Student: How does a nanobody grip a surface where greasy side chains, which favor burial, lie among polar and charged groups that need water or a hydrogen-bonding partner?

Tutor: That is the problem posed by this site on glutathione peroxidase from Erythrobacter, possibly one domain of the protein. Every structure and outcome here is a model's prediction, untested by experiment.

Student: The target sequence is MSDEKSNDVPPDHLSVNPRSPAFDAEVLQRGVGIRFKDRVRTDIEEYSISEGWVRVQAGKTVDRKGQPLTIKLTGPVEAWYEDLGDNPPVAKKE

The starting nanobody is QVQLVETGGGLVQPGGSLRLSCTASGFSFMYPIMTWYRQAPGKQRELVAVINLLSGRTNYTDSVRGRFTISRDNTKNMVYLQMNSLKPEDTAVYYCNVRGSDSWGQGTQVTVSS

Co-folded model of the target and the binder:
Amino acid sequence: MSDEKSNDVPPDHLSVNPRSPAFDAEVLQRGVGIRFKDRVRTDIEEYSISEGWVRVQAGKTVDRKGQPLTIKLTGPVEAWYEDLGDNPPVAKKE
Amino acid sequence: QVQLVETGGGLVQPGGSLRLSCTASGFSFMYPIMTWYRQAPGKQRELVAVINLLSGRTNYTDSVRGRFTISRDNTKNMVYLQMNSLKPEDTAVYYCNVRGSDSWGQGTQVTVSS
């Protein structure tokens, strides 16, 4: 069924920071590919597809709790699961 | 800003074993896919093995399946490639990388020769 495959996408909001309400270990364990402004990125720490932003590491700087400091960048975000093989369904803003 | 260091290469006789090590930093766990590649003289770089650092799932190119094992040590931030039953065809410079990264380390030379 095409609906089942097209619905297997990452959530709208996701963070690798365990202190974030958007943290989800089961989602992260699948691997999440992210395209920001039409380029695949490997440095995304958090994203929101509907709001159109990502957070990226700000160098090697960490906060008081040892988590990387991040900066927010605005632009189009797309995400997919890395465990679905070729041509996975892509979450993006309509 | 991905930083990669490969070690553990050397000269070994056919049938021998080596363990390669990789330290990688500067990438996000949203994209937790580490890959070993190799490049023989005059050939294109080819995929050897893949591991998901969070799930532990692995995969291999057919020519090494059953002989090579990719693994990780989260306490040391290390990824390994155990290479058993080495053949002359495995001679190459071996590289680790994060999937999608344009940054490469120096690699480590593996030479299988009698």

I number each chain sequentially, without an antibody scheme. Each step edits the current lead, the best design so far, and is compared with it. What does the binder's Asn52→Ile, in the CDR2 loop, do?

Tutor: It ranks lower. The edit trades a polar amide for a branched hydrocarbon, but neither the start nor the variant docks convincingly, so contacts cannot explain the result.

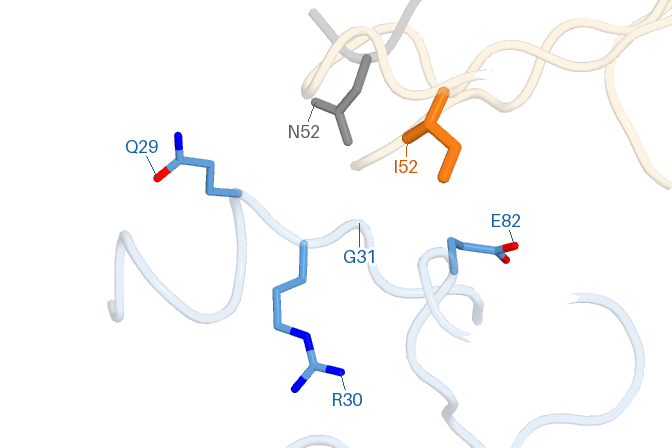
Asn52→Ile with target Gln29, Arg30, Gly31 and Glu82; in close-ups the old side chain is gray, the new one orange and target residues blue. Each close-up shows one of several predicted models, with close polar atoms joined by dashes; the text follows the consensus of the predictions, so the two can differ.

Student: What about Leu54→Ser, also in CDR2?

Tutor: The calculation disfavors it. Serine gives up leucine's greasy surface for a small hydroxyl, and the binder's placement remains uncertain.

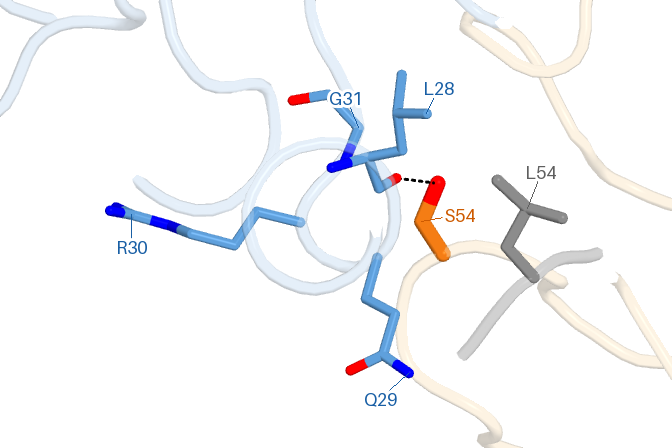
Leu54→Ser with target Leu28, Gln29, Arg30 and Gly31.

Student: And Pro32→Ile in CDR1?

Tutor: Predicted binding is weaker. Removing proline's ring frees the backbone, which might loosen the loop, but there is no dependable pose to check that against.

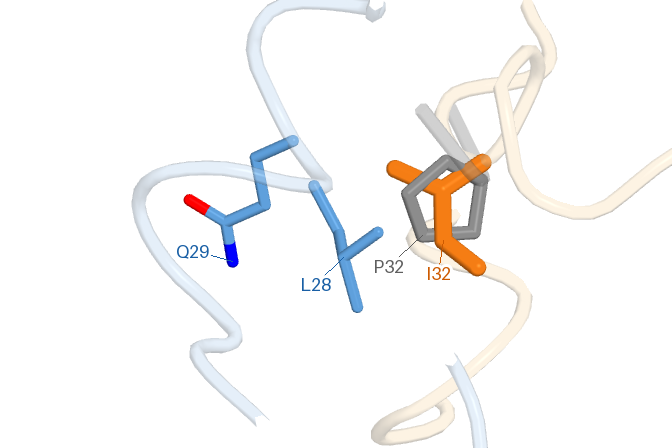
Pro32→Ile with target Leu28 and Gln29, the old binder overlaid on the new pose.

Student: Suppose we combine Met30→Ile and Tyr31→Arg in CDR1 with Arg99→Tyr in CDR3.

Tutor: That trio is inferior by the score. It adds branching and moves a positive charge between loops, with no settled interface to show which edit matters.

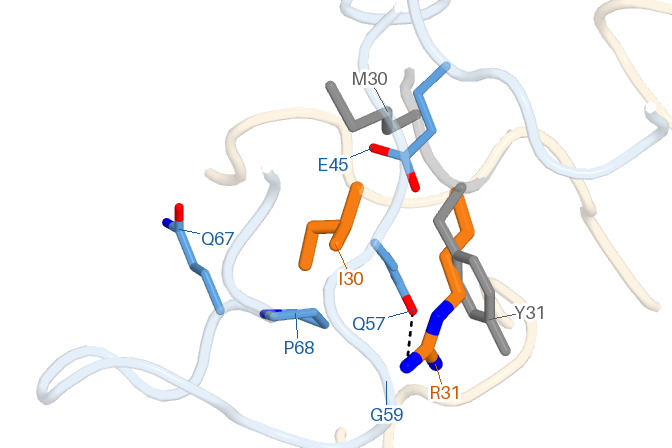
Met30→Ile and Tyr31→Arg with target Glu45, Gln57 and Gln67, the old binder overlaid on the new pose.

Student: How does Leu54→Phe fare?

Tutor: It ranks below the start, again without reliable docking. Leucine is preferred to both a small polar residue and a large aromatic one, so greasiness alone seems insufficient.

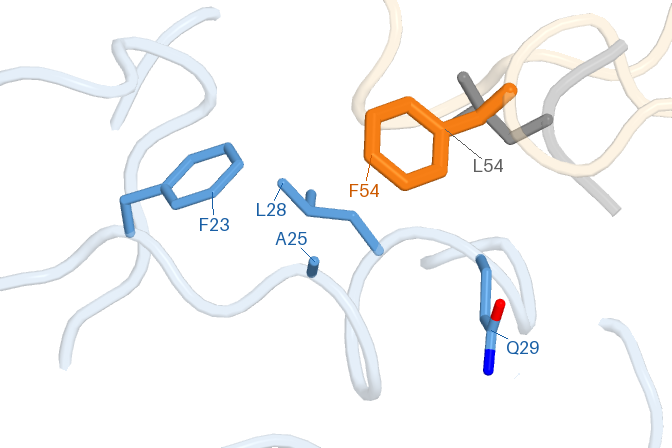
Leu54→Phe with target Phe23, Ala25, Leu28 and Gln29.

Student: Take Asn52→Leu and Arg57→Glu in CDR2, with Gly100→Ala in CDR3.

Tutor: The set is computed to be unfavorable. It removes an amide, reverses a charge and restricts a flexible backbone. The pose is unresolved, and the three effects cannot be separated.

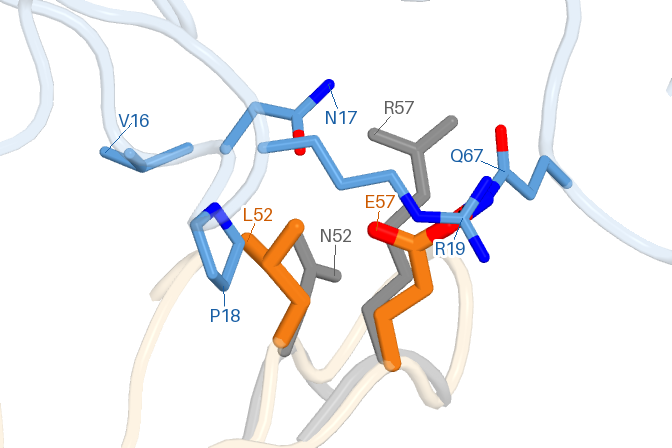
Asn52→Leu and Arg57→Glu with target Val16, Asn17, Pro18 and Arg19, the old binder overlaid on the new pose.

Student: What of Met30→Phe, Asn52→Tyr and Gly100→Arg?

Tutor: Together they weaken predicted binding. Each CDR gains bulk, yet no trustworthy interface emerges. The starting sequence remains the current lead.

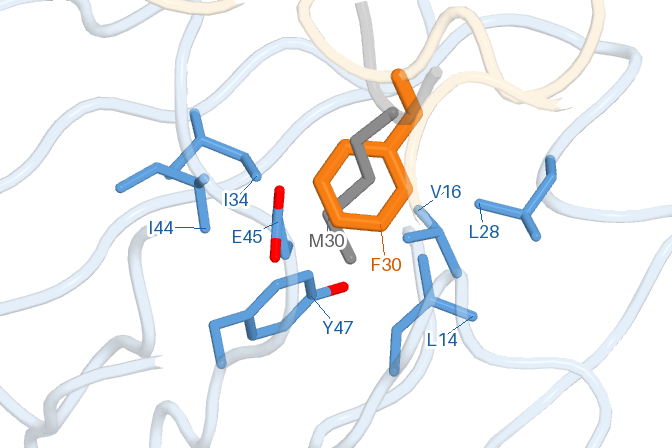
Met30→Phe with target Leu14, Val16, Leu28, Ile34, Ile44 and Tyr47.

Student: Now Phe27→His and Tyr31→Met in CDR1, plus Arg57→Asn in CDR2?

Tutor: This combination ranks higher and becomes the current lead. It also has a credible pose. The binder's Met31 rests against target Gly33 and Thr42, His27 grazes that threonine, and Asn57 has no consistent partner. Replacing a rigid tyrosine with flexible methionine may help CDR1 settle, but no edit can take the credit alone.

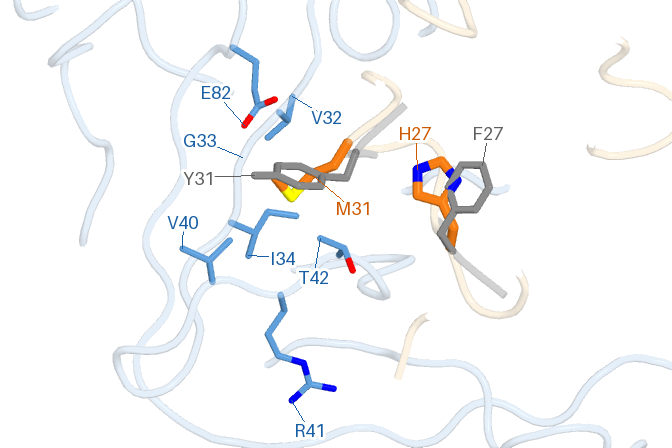
Tyr31→Met and Phe27→His with target Gly33, Ile34, Arg41 and Thr42.

Student: From there, what happens with Met30→Tyr, Met31→Asp and Arg99→Tyr?

Tutor: Predicted binding is much weaker, and the defined pose is lost. In the current lead, Met30 nestles among target Leu14, Ser15, Val16, Ile34, Ile44 and Tyr47, while its backbone hydrogen-bonds to that of target Val32. Tyrosine may fit that largely hydrophobic pocket poorly. However, Asp31 also puts a charge where methionine meets the target, and Arg99 lightly touches target Thr42 and Glu82 before its replacement, so the cause is uncertain.

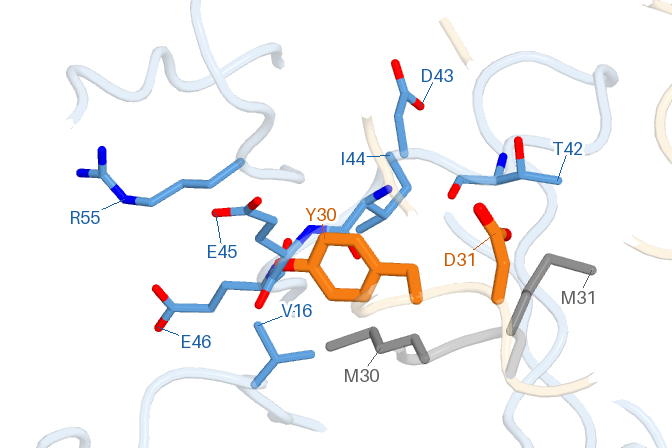
Met30→Tyr and Met31→Asp with target Val16, Thr42, Asp43 and Ile44, the variant overlaid on the earlier pose.

Student: What does Leu54→Ala do?

Tutor: The calculation strongly disfavors it. The binder's Leu54 lies against Leu28 and Gln29 in a target helix, and with alanine the docking becomes unreliable. A methyl group probably cannot cover that patch. With serine and phenylalanine also ranking lower in the starting background, the position seems to suit a medium-sized aliphatic side chain.

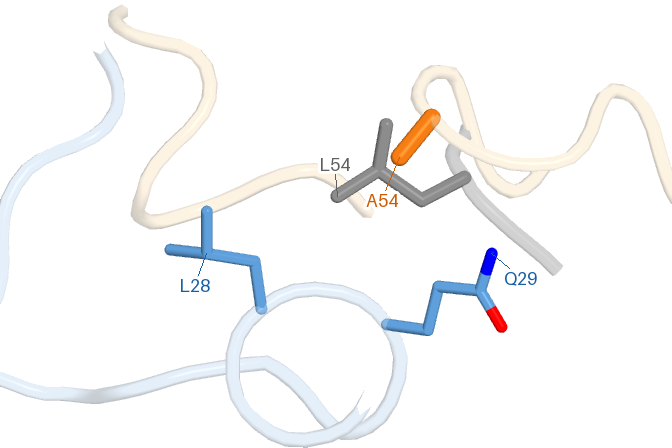
Leu54→Ala with target Leu28 and Gln29.

Student: And Pro32→Lys?

Tutor: It ranks far lower. The binder's proline sits against target Gly31, whereas the lysine variant has no assured placement. A compact ring can lie close to a glycine while bracing its own loop. Lysine, like the earlier isoleucine, gives up that constraint, which may explain both results.

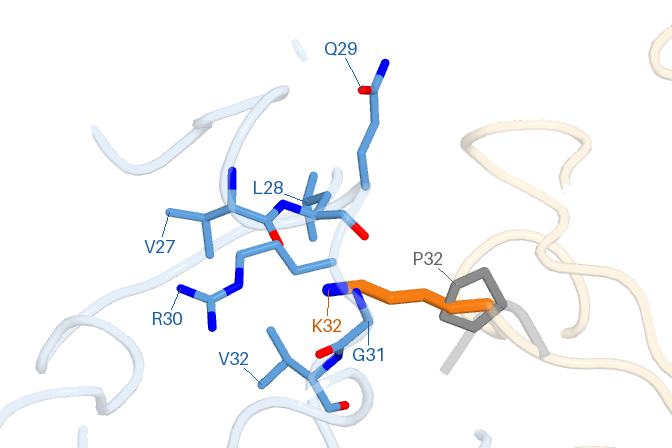
Pro32→Lys with target Gln29, Arg30, Gly31 and Val32, the variant overlaid on the earlier pose.

Student: How about Ser101→Thr in CDR3?

Tutor: By the score it is greatly inferior, and the pose becomes uncertain. The binder's serine only brushes target Thr42, and threonine adds just a methyl group. The contacts do not account for so large an effect.

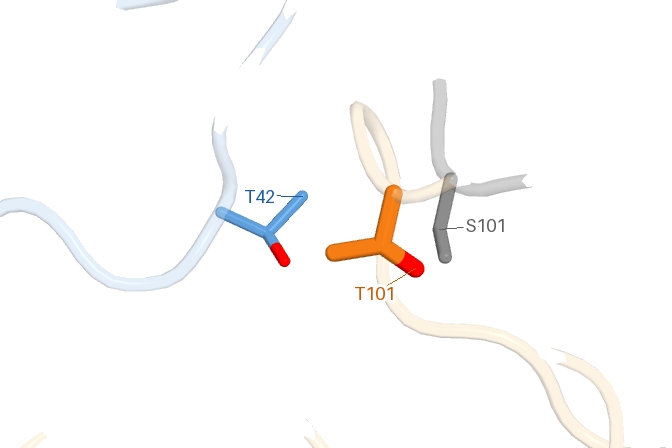
Ser101→Thr with target Thr42, the variant overlaid on the earlier pose.

Student: What about Ser55→Gln in CDR2?

Tutor: That is computed to be highly unfavorable. Ser55 makes only glancing contact with target Gln29, yet the longer amide leaves the binder without a credible pose. Crowding or a change in loop shape is possible, though the contacts show neither.

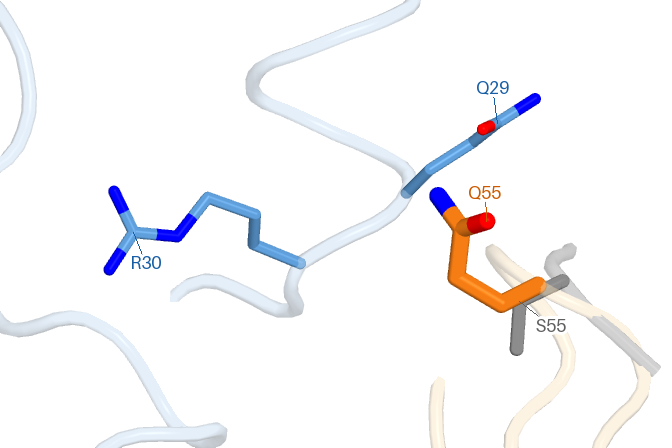
Ser55→Gln with target Gln29 and Arg30, the variant overlaid on the earlier pose.

Student: Consider Ser28→Pro and Pro32→Arg in CDR1, together with Ser55→Tyr.

Tutor: Predicted binding is far weaker, with no dependable docking. In the current lead, the binder's Ser28 pairs its backbone with that of target Thr42, leans on Asp43 and Ile44, and hydrogen-bonds to the Ile44 backbone. Proline has neither a hydroxyl nor a backbone NH to offer. The other edits replace the ring against target Gly31 and add bulk beside Gln29, so any of the three could contribute.

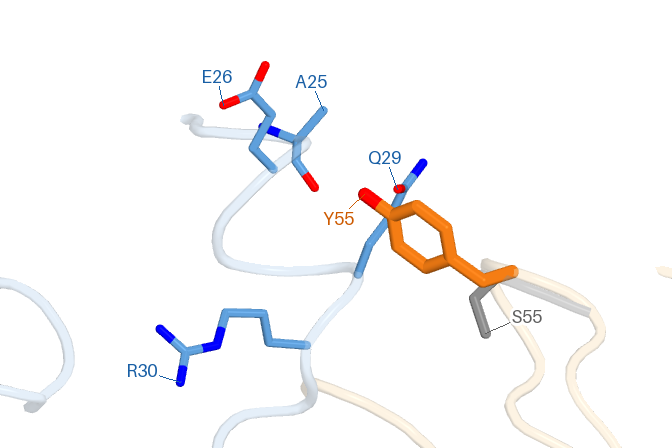
Ser55→Tyr with target Ala25, Glu26, Gln29 and Arg30, the variant overlaid on the earlier pose.

Student: What comes of Met31→Ser?

Tutor: The calculation strongly favors it, making this the current lead. Serine keeps the contact with target Thr42 and gives up the one with Gly33. Meanwhile, the neighboring Met30 now also packs against target Leu28 and Val32. A plausible reading is that a small residue at 31 lets the loop seat more snugly than methionine, or the original tyrosine, allows.

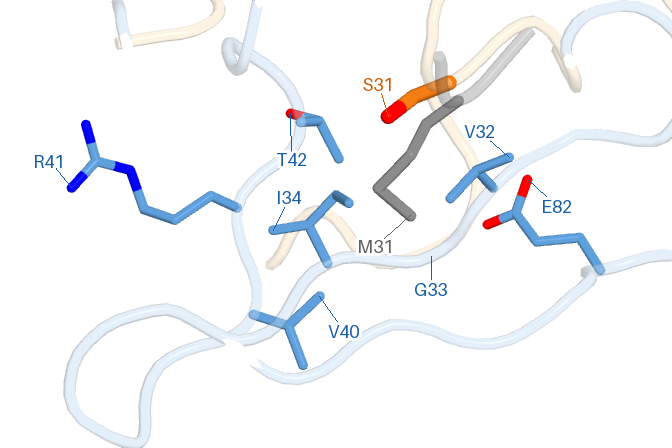
Met31→Ser with target Val32, Gly33, Ile34 and Thr42.

Student: And Met30→Phe on its own?

Tutor: It ranks much lower. Phenylalanine keeps the backbone hydrogen bond to target Val32 and most of the pocket contacts, even reaching Glu45 and Glu46. But it stops packing against Val32, and the binder's Ser28 stops packing against target Ile44. The rigid ring seems to disturb a fit that methionine achieves by bending. Touching more residues need not mean fitting better.

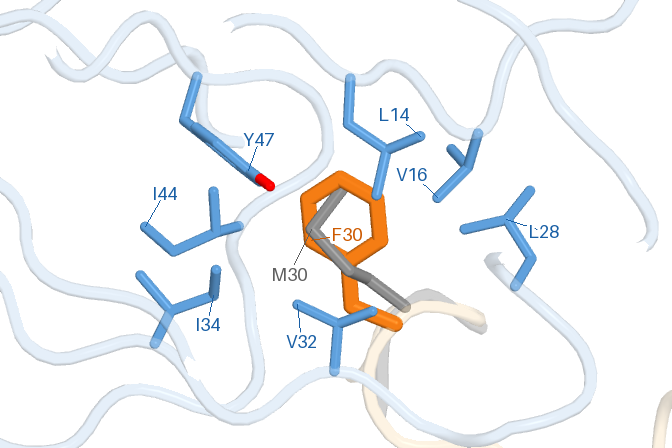
Met30→Phe with target Leu14, Val16, Leu28, Val32, Ile34, Ile44 and Tyr47.

Student: What does Ile33→His in CDR1 do?

Tutor: Predicted binding is stronger, and the edit is carried into the current lead. Isoleucine merely rests against target Glu82, whereas histidine hydrogen-bonds to it. The binder's Arg99 also gains packing against that glutamate. The likely benefit is that an acidic residue now has a polar partner in place of a hydrocarbon.

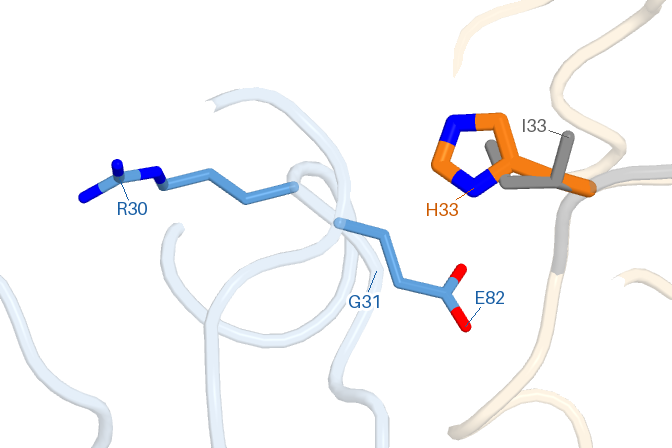
Ile33→His with target Arg30, Gly31 and Glu82.

Student: How does Ser28→Tyr turn out?

Tutor: It is far inferior by the score. Serine's hydrogen bonds to target Thr42 and Ile44 disappear, and tyrosine finds no lasting contact. The binder shifts, with Met30 losing its packing on target Val32 and Ile44, and Ser31 losing target Thr42. Tyrosine does carry a hydroxyl, but presumably too far from the backbone to serve as serine's does.

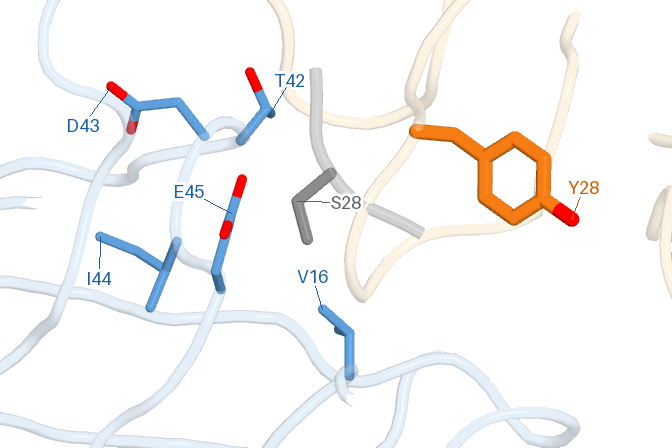
Ser28→Tyr with target Val16, Thr42, Asp43, Ile44 and Glu45.

Student: And Ser28→Ala?

Tutor: That is computed to be very unfavorable. Alanine keeps none of serine's contacts steadily, the pose moves, and Met30 loses its packing on target Val32. Since alanine is essentially serine without the hydroxyl, bulk cannot be the common explanation. Alanine, tyrosine and proline all lack a hydroxyl close to the backbone, which suggests that this group helps pin CDR1 in place.

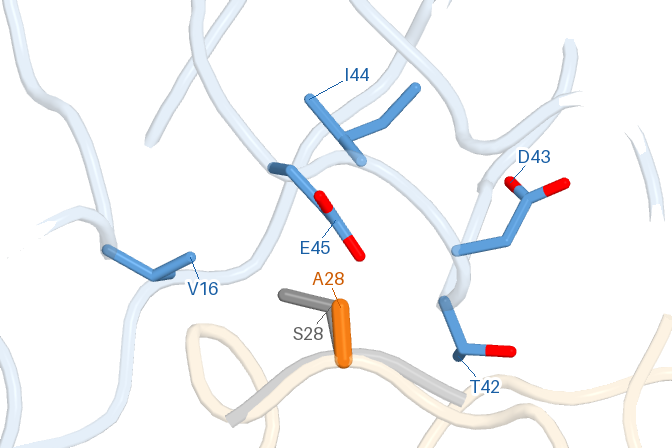
Ser28→Ala with target Val16, Thr42, Asp43, Ile44 and Glu45.

Student: Which design is best overall?

Tutor: The one carrying Phe27→His, Tyr31→Ser (by way of methionine), Ile33→His and Arg57→Asn. It ranks far above the start, and its interface is predicted with confidence.

Its sequence is QVQLVETGGGLVQPGGSLRLSCTASGHSFMSPHMTWYRQAPGKQRELVAVINLLSGNTNYTDSVRGRFTISRDNTKNMVYLQMNSLKPEDTAVYYCNVRGSDSWGQGTQVTVSS

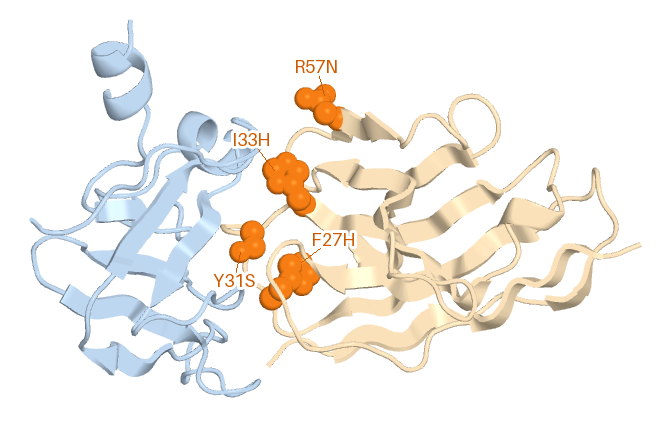
The whole final complex, with the target pale blue, the binder pale orange and side chains that differ from the start as orange spheres.

Student: So what does this target want from a binder?

Tutor: The predictions favor an interface carried mainly by CDR1. Binder position 30 wants a flexible hydrophobic side chain, here methionine, in the pocket lined by target Leu14, Val16, Leu28, Val32, Ile34, Ile44 and Tyr47. Position 28 wants serine, hydrogen-bonded to the target backbone at Thr42 and Ile44. A small serine at 31 suits target Thr42, proline at 32 suits Gly31, and histidine at 33 gives Glu82 a polar partner.

The other loops add support. In CDR2, the binder's Leu54 covers target Leu28 and Gln29, while Asn52 hydrogen-bonds to the Gln29 backbone. In CDR3, Val98 meets target Thr42, and Arg99 hydrogen-bonds to the Glu82 backbone.

The calculations argue against an aromatic ring at binder position 30, bulk at 31, losing Ser28's hydroxyl or Pro32's ring, and exchanging Asn52 for a hydrophobic residue or Leu54 for a smaller or aromatic one. They also disfavor enlarging Ser55 or Ser101, for reasons the contacts leave open.